# Designing a minibinder against a bacterial short chain dehydrogenase

This site on a bacterial short chain dehydrogenase poses a twofold chemical problem. A strand offers backbone groups that need hydrogen-bond partners, while the helical surface beside it mixes nonpolar side chains with charged ones. A 77-residue minibinder had to accommodate both. All structures and binding effects described here came from computation, not from measurement.

Target sequence: MPDKVYVITGPTSGFGRRTALELAEHGTVVLVGRNAAKLDDVRSSIEGRGGKAVSVLCDLSDLTSVRRAVAQITELGLPITGVLNNAGIFPNRPGTNALG

Starting binder sequence: MKVRILFFNDVDLDKLAKAMKKRVKFLLGGEPVKFKPNKEYLEIEIEIPDADEDDEEEEEKEAEKLIKLVKDIFVDN

Computed backbone of the complex, before any changes:
Amino acid sequence: MPDKVYVITGPTSGFGRRTALELAEHGTVVLVGRNAAKLDDVRSSIEGRGGKAVSVLCDLSDLTSVRRAVAQITELGLPITGVLNNAGIFPNRPGTNALG
Amino acid sequence: MKVRILFFNDVDLDKLAKAMKKRVKFLLGGEPVKFKPNKEYLEIEIEIPDADEDDEEEEEKEAEKLIKLVKDIFVDN
Repeated sequence: MPDKVYVITGPTSGFGRRTALELAEHGTVVLVGRNAAKLDDVRSSIEGRGGKAVSVLCDLSDLTSVRRAVAQITELGLPITGVLNNAGIFPNRPGTNALG
Repeated sequence: MKVRILFFNDVDLDKLAKAMKKRVKFLLGGEPVKFKPNKEYLEIEIEIPDADEDDEEEEEKEAEKLIKLVKDIFVDN
């Protein structure tokens, strides 16, 4: 399993996409966004370069969606190194349960 | 627009925040940046106030600086 895991919101364009591609060279990236097709595009680009990525569908304007995404990421059981909140506020809870 | 970077590590987060303030001064030049260490992680909030297209070249330079900063935090730490 990867030693480093990075959670990135807003990963499908601009700064977020460039950063996701860069970080995927160093660990597994968890791509959090609201558009499944765009997430799949970024994931395929990462995998095409030999990287590892996981897509998590999340509408950041919907608190219930955010809580489900946090639970989904927590269930992965991955050791989260960091979170880049590029598109909006994403709770920091994904790493706390993994530590406890 | 705000970009928030959260870093989770067993490092002394107050010491890391102080070191990153010096690095941010050299990399970002006066951009509004807030450092919020706590017991679980270091949060770095970077405010990007200019959404206009008056200077595309500067906007790209700022993005490159942010990407380098994120790599310095996540990879070189």

In the starting model, the binder's first strand paired with target V83 and N85, and the following loop bonded to target T81. Its second helix lay across target F15, R18, T19, E22, L23 and H26. Each mutant was made from, and compared with, the best design so far, called the parent sequence. Edited positions always belong to the binder, and target residues are marked as such.

## 1. Positions 4, 5, 6 and 40

The edits were R to Q at position 4, I to L at 5, L to R at 6 and E to D at 40. R4 and L6 made backbone bonds to target N85 and V83, respectively, and L6 also lay against target V83 and N92. I5 grazed target V83 and L84, while E40 had no lasting partner.

Predicted affinity was essentially unchanged, so the parent sequence stayed. Q4 added a hydrogen bond to target N85 and contact with I89, and L5 settled against target L84. R6 kept only the backbone bond, so gains and losses may have cancelled.

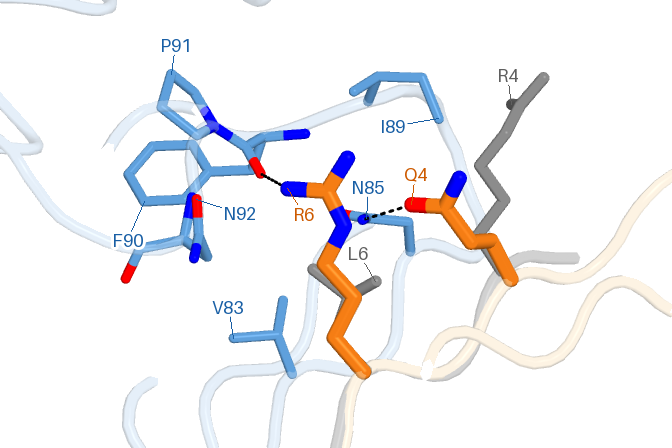
Binder edits L to R at 6 and R to Q at 4 near target V83, N85 and N92, with old side chains gray, new ones orange and target residues blue. In every panel, a dashed line is a polar contact in that particular model; the text goes by what most predictions agree on, which may be fewer bonds.

## 2. Positions 3, 4, 6 and 70

This mutant combined V to L at position 3, R to Q at 4, L to R at 6 and V to T at 70. Besides the strand-pairing residues, it replaced V3, which touched target F15, and V70, which touched target T19 and L23.

Predicted affinity was lower, and the binder could not be placed reliably. Since mutant 1 had tolerated Q4 and R6, suspicion fell on L3 or on the hydroxyl that T70 brought to a largely nonpolar patch.

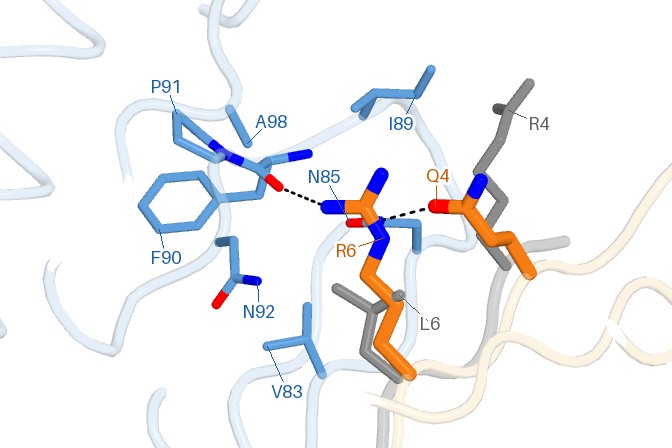
L to R at 6 and R to Q at 4, with target V83, N85 and N92.

## 3. Positions 8 and 40

F became L at position 8, and E became A at 40. F8 had covered target I80 through V83 and bonded to the backbone of T81, whereas E40 made no regular contact.

The pair gave lower predicted affinity and no dependable model of the complex. Leucine may have covered that stretch less well than a flat ring.

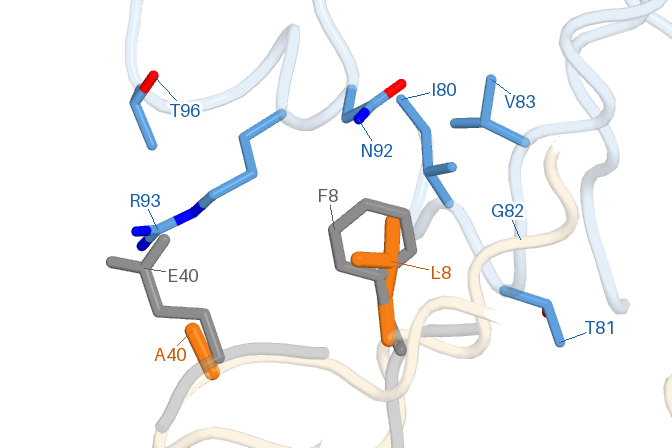
F to L at 8 and E to A at 40, with target I80, T81, G82 and V83.

## 4. Positions 5 and 6

I changed to E at position 5, and L to I at 6. I5 had skimmed target V83 and L84, and L6 had paired with target V83 and touched N92.

Predicted affinity was far lower, with the binding position uncertain. A carboxylate beside target L84 would be costly to bury, although I6 could also have contributed.

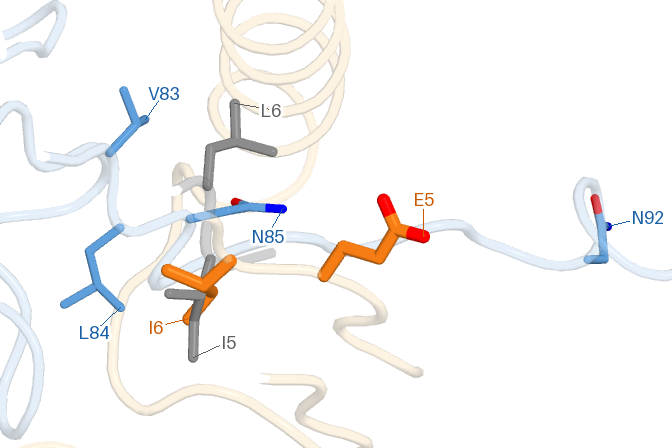
L to I at 6 and I to E at 5, with target V83, L84 and N92.

## 5. Positions 4, 6, 8 and 48

R to Q at position 4 and L to R at 6 returned, joined by F to K at 8 and I to L at 48. R4, L6 and F8 had lined the target strand, while I48 had no stable contact.

This mutant had lower predicted affinity and no trustworthy placement. Trading the ring at 8 for a flexible, charged chain was a plausible cause.

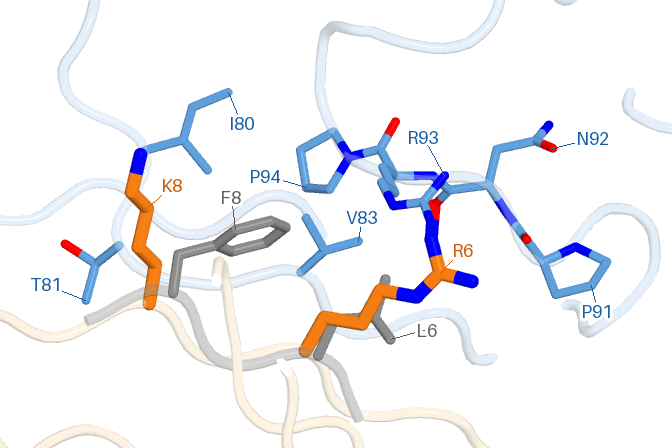
L to R at 6 and F to K at 8, with target I80, T81, V83 and N92.

## 6. Positions 7 and 32

The edits were F to Y at position 7, which rested on target T81, and P to N at 32, in a loop without steady target contact.

Predicted affinity was higher, and both edits entered the parent sequence. Y7 still rested on target T81 and N32 gained no partner, so the contacts left the improvement unexplained.

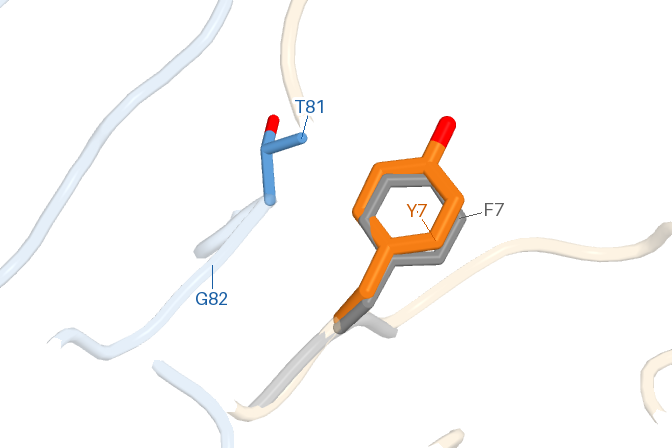
F to Y at 7, with target T81 and G82.

## 7. Positions 3, 4, 40 and 63

V became I at position 3, R became Q at 4, E became K at 40 and A became H at 63. V3 had touched target F15, which A63 only brushed. R4 had paired with target N85, and E40 was unengaged.

With higher predicted affinity, this became the parent sequence. I3 reached target F15 and L84, H63 met F15, Q4 added a bond to N85 and contact with I89, and K40 touched P94. Binder E43 formed a salt bridge with target R93, while binder L6 and Y41 lost contacts with target N92. Fuller burial of target F15 probably helped, though no edit was isolated.

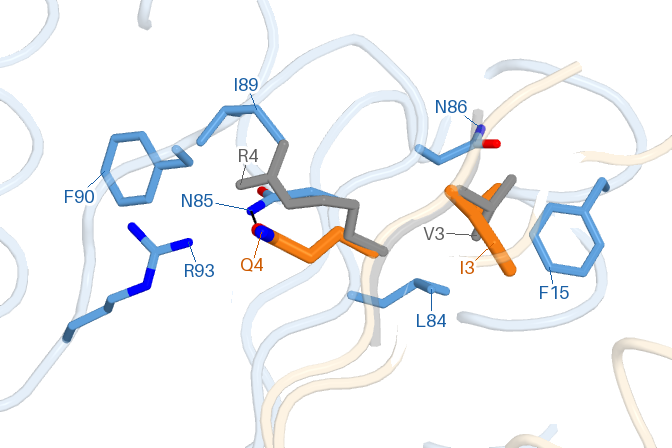
R to Q at 4 and V to I at 3, with target F15, L84, N85 and I89.

## 8. Positions 5 and 9

I changed to L at position 5, and N to G at 9. I5 had only glanced off target V83 and L84, and N9 had no consistent partner.

Predicted affinity was higher again, and both edits were kept. L5 sat against target L84 and G9 grazed T81, although binder F8 lost target G82 and V83, and binder L6 lost target R93. Leucine's shape may have suited target L84 better, or glycine may have relaxed the loop.

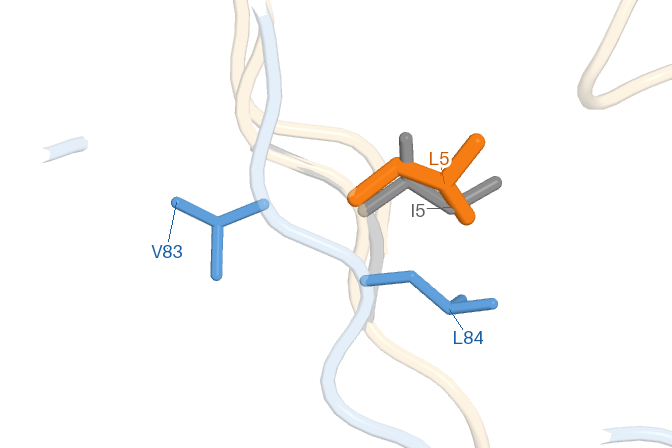
I to L at 5, with target V83 and L84.

## 9. Positions 7 and 60

Y to S at position 7 accompanied E to Y at 60. Y7 had leaned on target T81, and E60 lay just within reach of target R18.

The result was lower predicted affinity. S7 hardly reached target T81. Y60 touched target R18 and made a hydrogen bond involving backbone, but binder E64 lost its salt bridge to that arginine. Losing either the ring at 7 or the charge pairing could have been responsible.

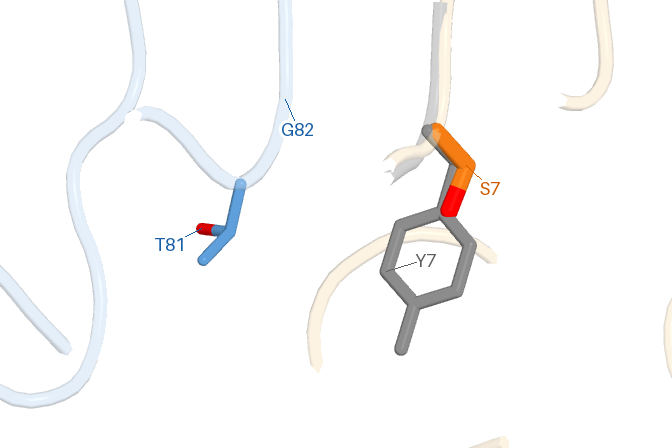
Y to S at 7, with target T81 and G82.

## 10. Positions 4 and 41

Q became T at position 4, and Y became Q at 41. Q4 had made a backbone bond and an additional hydrogen bond to target N85, while Y41 no longer held a target contact.

Predicted affinity stayed about level, and the parent sequence was retained. T4 kept just the backbone bond, and Q41 brushed target R93. The additional bond from Q4 therefore seemed dispensable.

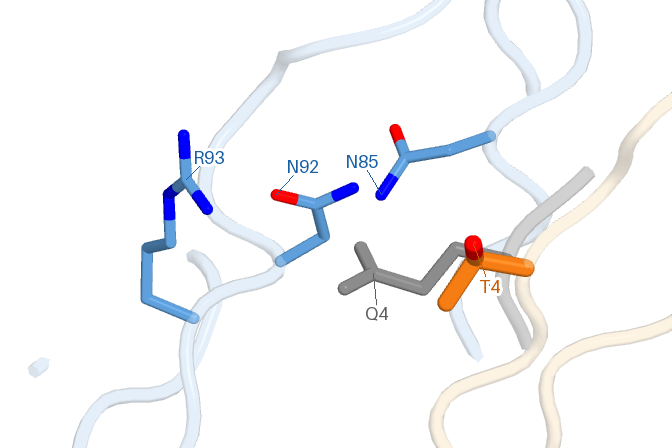
Q to T at 4, with target N85, N92 and R93.

## 11. Positions 2, 3, 8 and 67

The edits were K to T at position 2, I to F at 3, F to W at 8 and I to L at 67. K2 had grazed target N85 and N86, and I3 had touched target F15 and L84. F8 lay on target I80 and T81, and I67 on target F15, R18 and E22.

Together they gave lower predicted affinity. F3 exchanged target L84 for N86, W8 shifted toward target G82 and V83, and L67 touched only target T19 and E22. Binder M1 also left target F15, so poorer coverage of that ring may have mattered.

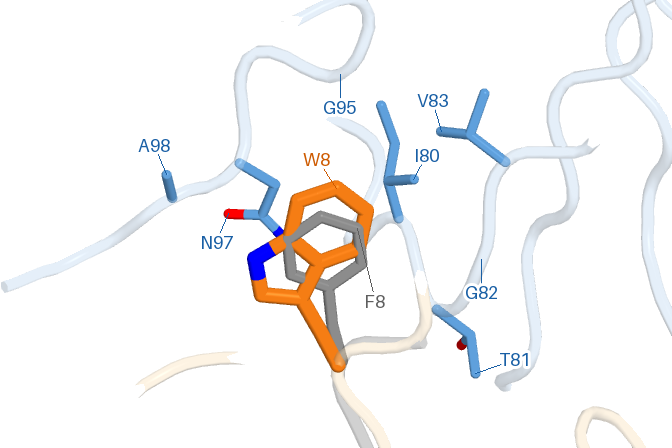
F to W at 8, with target I80, T81, G82 and V83.

## 12. Positions 6, 14, 60 and 64

L changed to R at position 6, D to E at 14, E to D at 60 and E to K at 64. L6 had paired with and touched target V83, and D14 had no target partner. E60 skimmed target R18, with which E64 formed a salt bridge.

Predicted affinity was higher, and the whole set was carried forward. D60 took over the salt bridge, R6 hydrogen-bonded to target N92, and binder I67 gained target T19. These changes apparently outweighed placing a positive K64 near target R18.

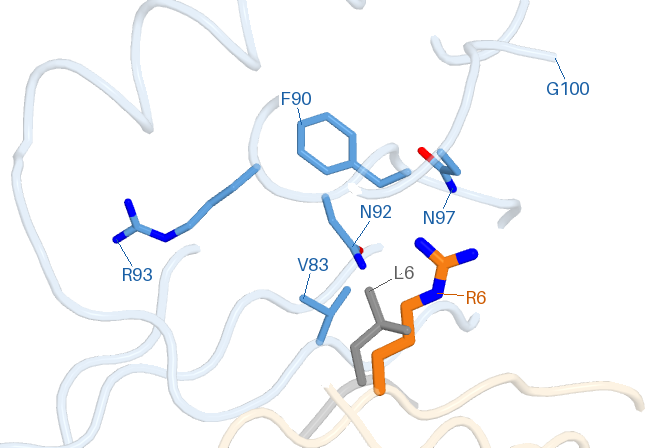
L to R at 6, with target V83, N92 and R93.

## 13. Positions 40, 47, 61 and 70

This mutant carried K to R at position 40, E to D at 47, K to R at 61 and V to I at 70. Of the old residues, only V70 had a steady contact in the parent sequence, with target L23.

Higher predicted affinity made it the new parent sequence. I70 reached target F15, T19, L23 and L84, while the other edited positions remained unengaged. The extra carbon probably filled space between the target's helix and strand, though it was not tested alone.

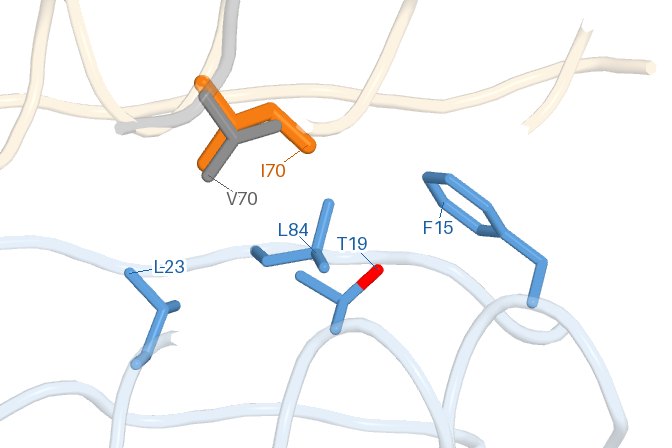
V to I at 70, with target F15, T19, L23 and L84.

## 14. Positions 6, 8, 66 and 70

R became K at position 6, F became G at 8, L became I at 66 and I became M at 70. R6 had paired with target V83, F8 had covered I80 and T81, L66 had touched F15, and I70 had bridged the target's helix and strand.

Predicted affinity was much lower. The backbone bonds survived and I66 still met target F15, but G8 had no side chain to offer and M70 lost target L23. Strand pairing evidently could not make up for the lost nonpolar contact.

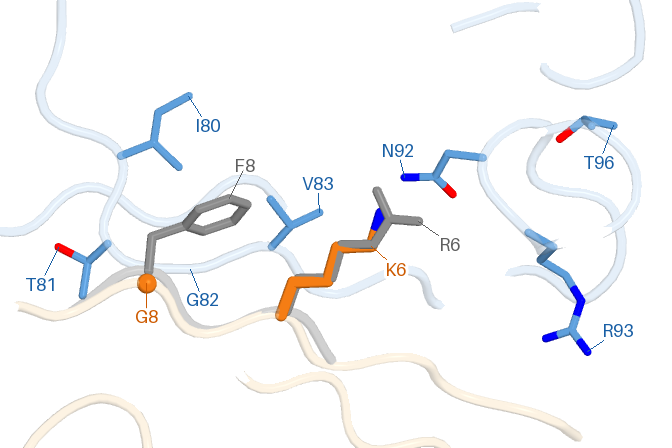
R to K at 6 and F to G at 8, with target I80, T81 and V83.

## 15. Positions 5 and 63

L to W at position 5 came with H to I at 63. L5 had sat against target L84, and H63 against target F15.

Predicted affinity came out lower. W5 touched target F15 and L84 and hydrogen-bonded to N86, and I63 touched target F15 and R18. However, binder M1 lost target F15 and binder I3 lost target L84, suggesting that the bulky indole crowded its neighbors.

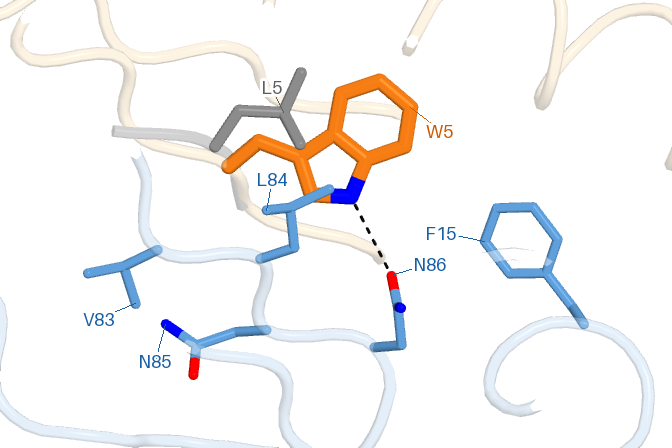
L to W at 5, with target F15, L84 and N86.

## 16. Positions 2, 7, 60 and 74

The edits were K to N at position 2, Y to L at 7, D to Y at 60 and F to K at 74. K2 had brushed target N85 and N86, Y7 had touched T81, and D60 had formed a salt bridge with R18. F74 had nestled among target Y6, L23, G82 and V83.

Far lower predicted affinity followed, with no reliable arrangement of the complex. A charge in the largely nonpolar pocket at 74 was a likely cause, compounded perhaps by losing the salt bridge.

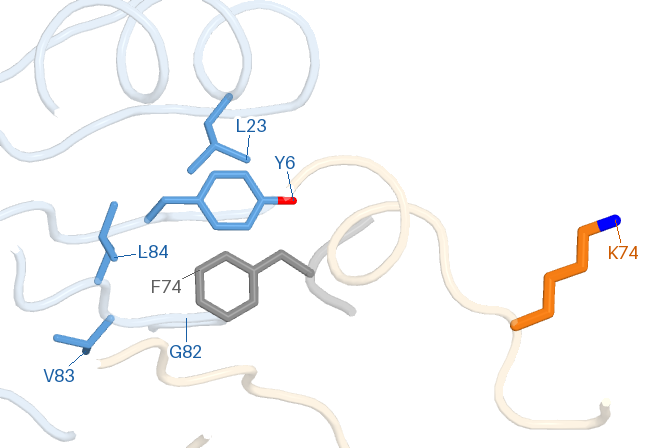
F to K at 74, overlaid on the parent's pose, with target Y6, L23, G82 and V83.

## 17. Positions 63 and 74

H changed to T at position 63, and F to Y at 74. H63 had touched target F15, while F74 occupied its pocket and bonded through its backbone to target Y6.

Predicted affinity was far lower. T63 met target R18 instead of F15. Y74 hydrogen-bonded to the backbone of target V83 but no longer nestled against that residue. The bond may not have repaid burying a hydroxyl, and uncovering target F15 may have added to the cost.

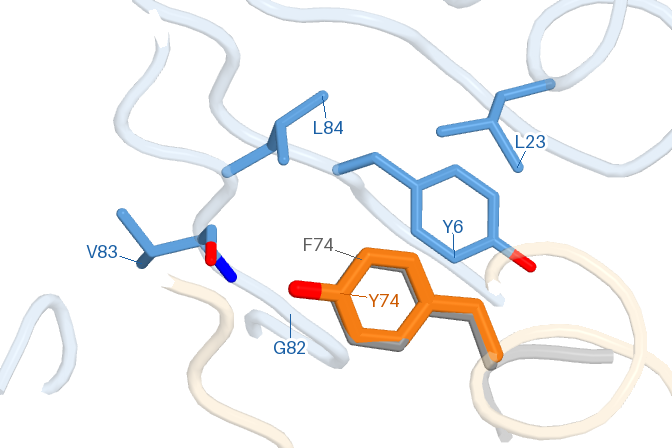
F to Y at 74, with target Y6, L23, G82 and V83.

## 18. Positions 3 and 5

I became V at position 3, and L became P at 5. Both old residues had touched target L84, and I3 had also reached target F15.

This pair gave much lower predicted affinity and no clear binding position. Valine had served at 3 in the starting design, so proline was the likelier cause: it lacks a backbone NH and tends to distort strands.

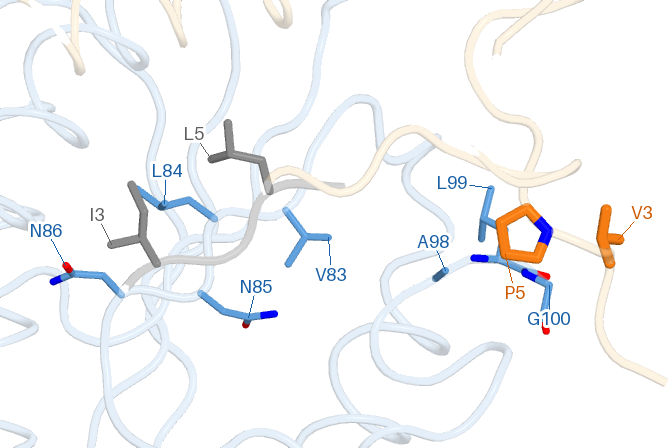
I to V at 3 and L to P at 5, overlaid on the parent's pose, with target V83, L84 and N85.

## 19. Positions 2 and 66

K to M at position 2 was paired with L to I at 66. K2 had lightly touched target N85 and N86, and L66 had rested on target F15.

Predicted affinity was lower. M2 found no stable partner, and I66 kept target F15, but binder I70 lost target L84. Branching close to the helix backbone may have disturbed the neighboring fit.

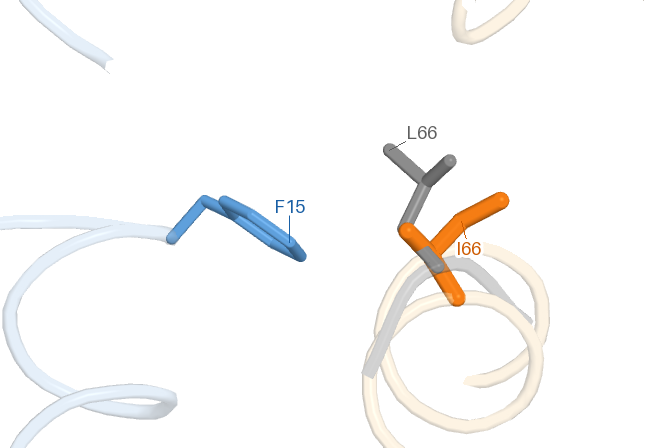
L to I at 66, with target F15.

## The resulting design

Mutant 13 was the best overall, accumulating the edits of mutants 6, 7, 8, 12 and 13. Its predicted affinity was far higher than the starting design's, and its interface was modelled with confidence.

Final binder sequence: MKIQLRYFGDVDLEKLAKAMKKRVKFLLGGENVKFKPNKRYLEIEIDIPDADEDDEEEEDREHKKLIKLIKDIFVDN

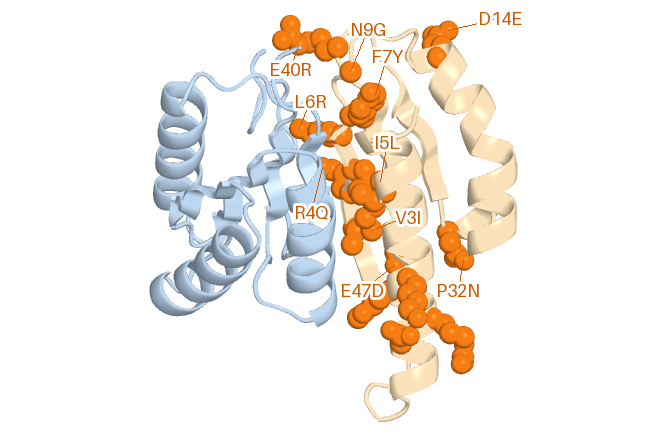
The final complex, with the target pale blue, the binder pale orange and side chains that differ from the start as orange spheres.

## What the predictions favored

The predictions favored a binder strand whose backbone at positions 4, 6 and 8 paired with target N85, V83 and T81. Positions 4 and 6 accepted more than one kind of side chain. The nonpolar face was more selective, with I3 and L5 against target L84, an aromatic ring at 7 on target T81, and F8 over target I80 and T81.

On the binder's helix, they favored H63, L66, I67 and I70 around target F15, with I70 also reaching target L23 and L84, and F74 in the pocket by target Y6. At the rim, binder D60 and K71 complemented target R18 and E22.

The changes to avoid were proline, charge or great bulk at 5, polar groups at 70 or 74, replacement of F8, and anything that uncovered target F15. Because every mutant combined edits, these preferences remained inferences from groups of changes.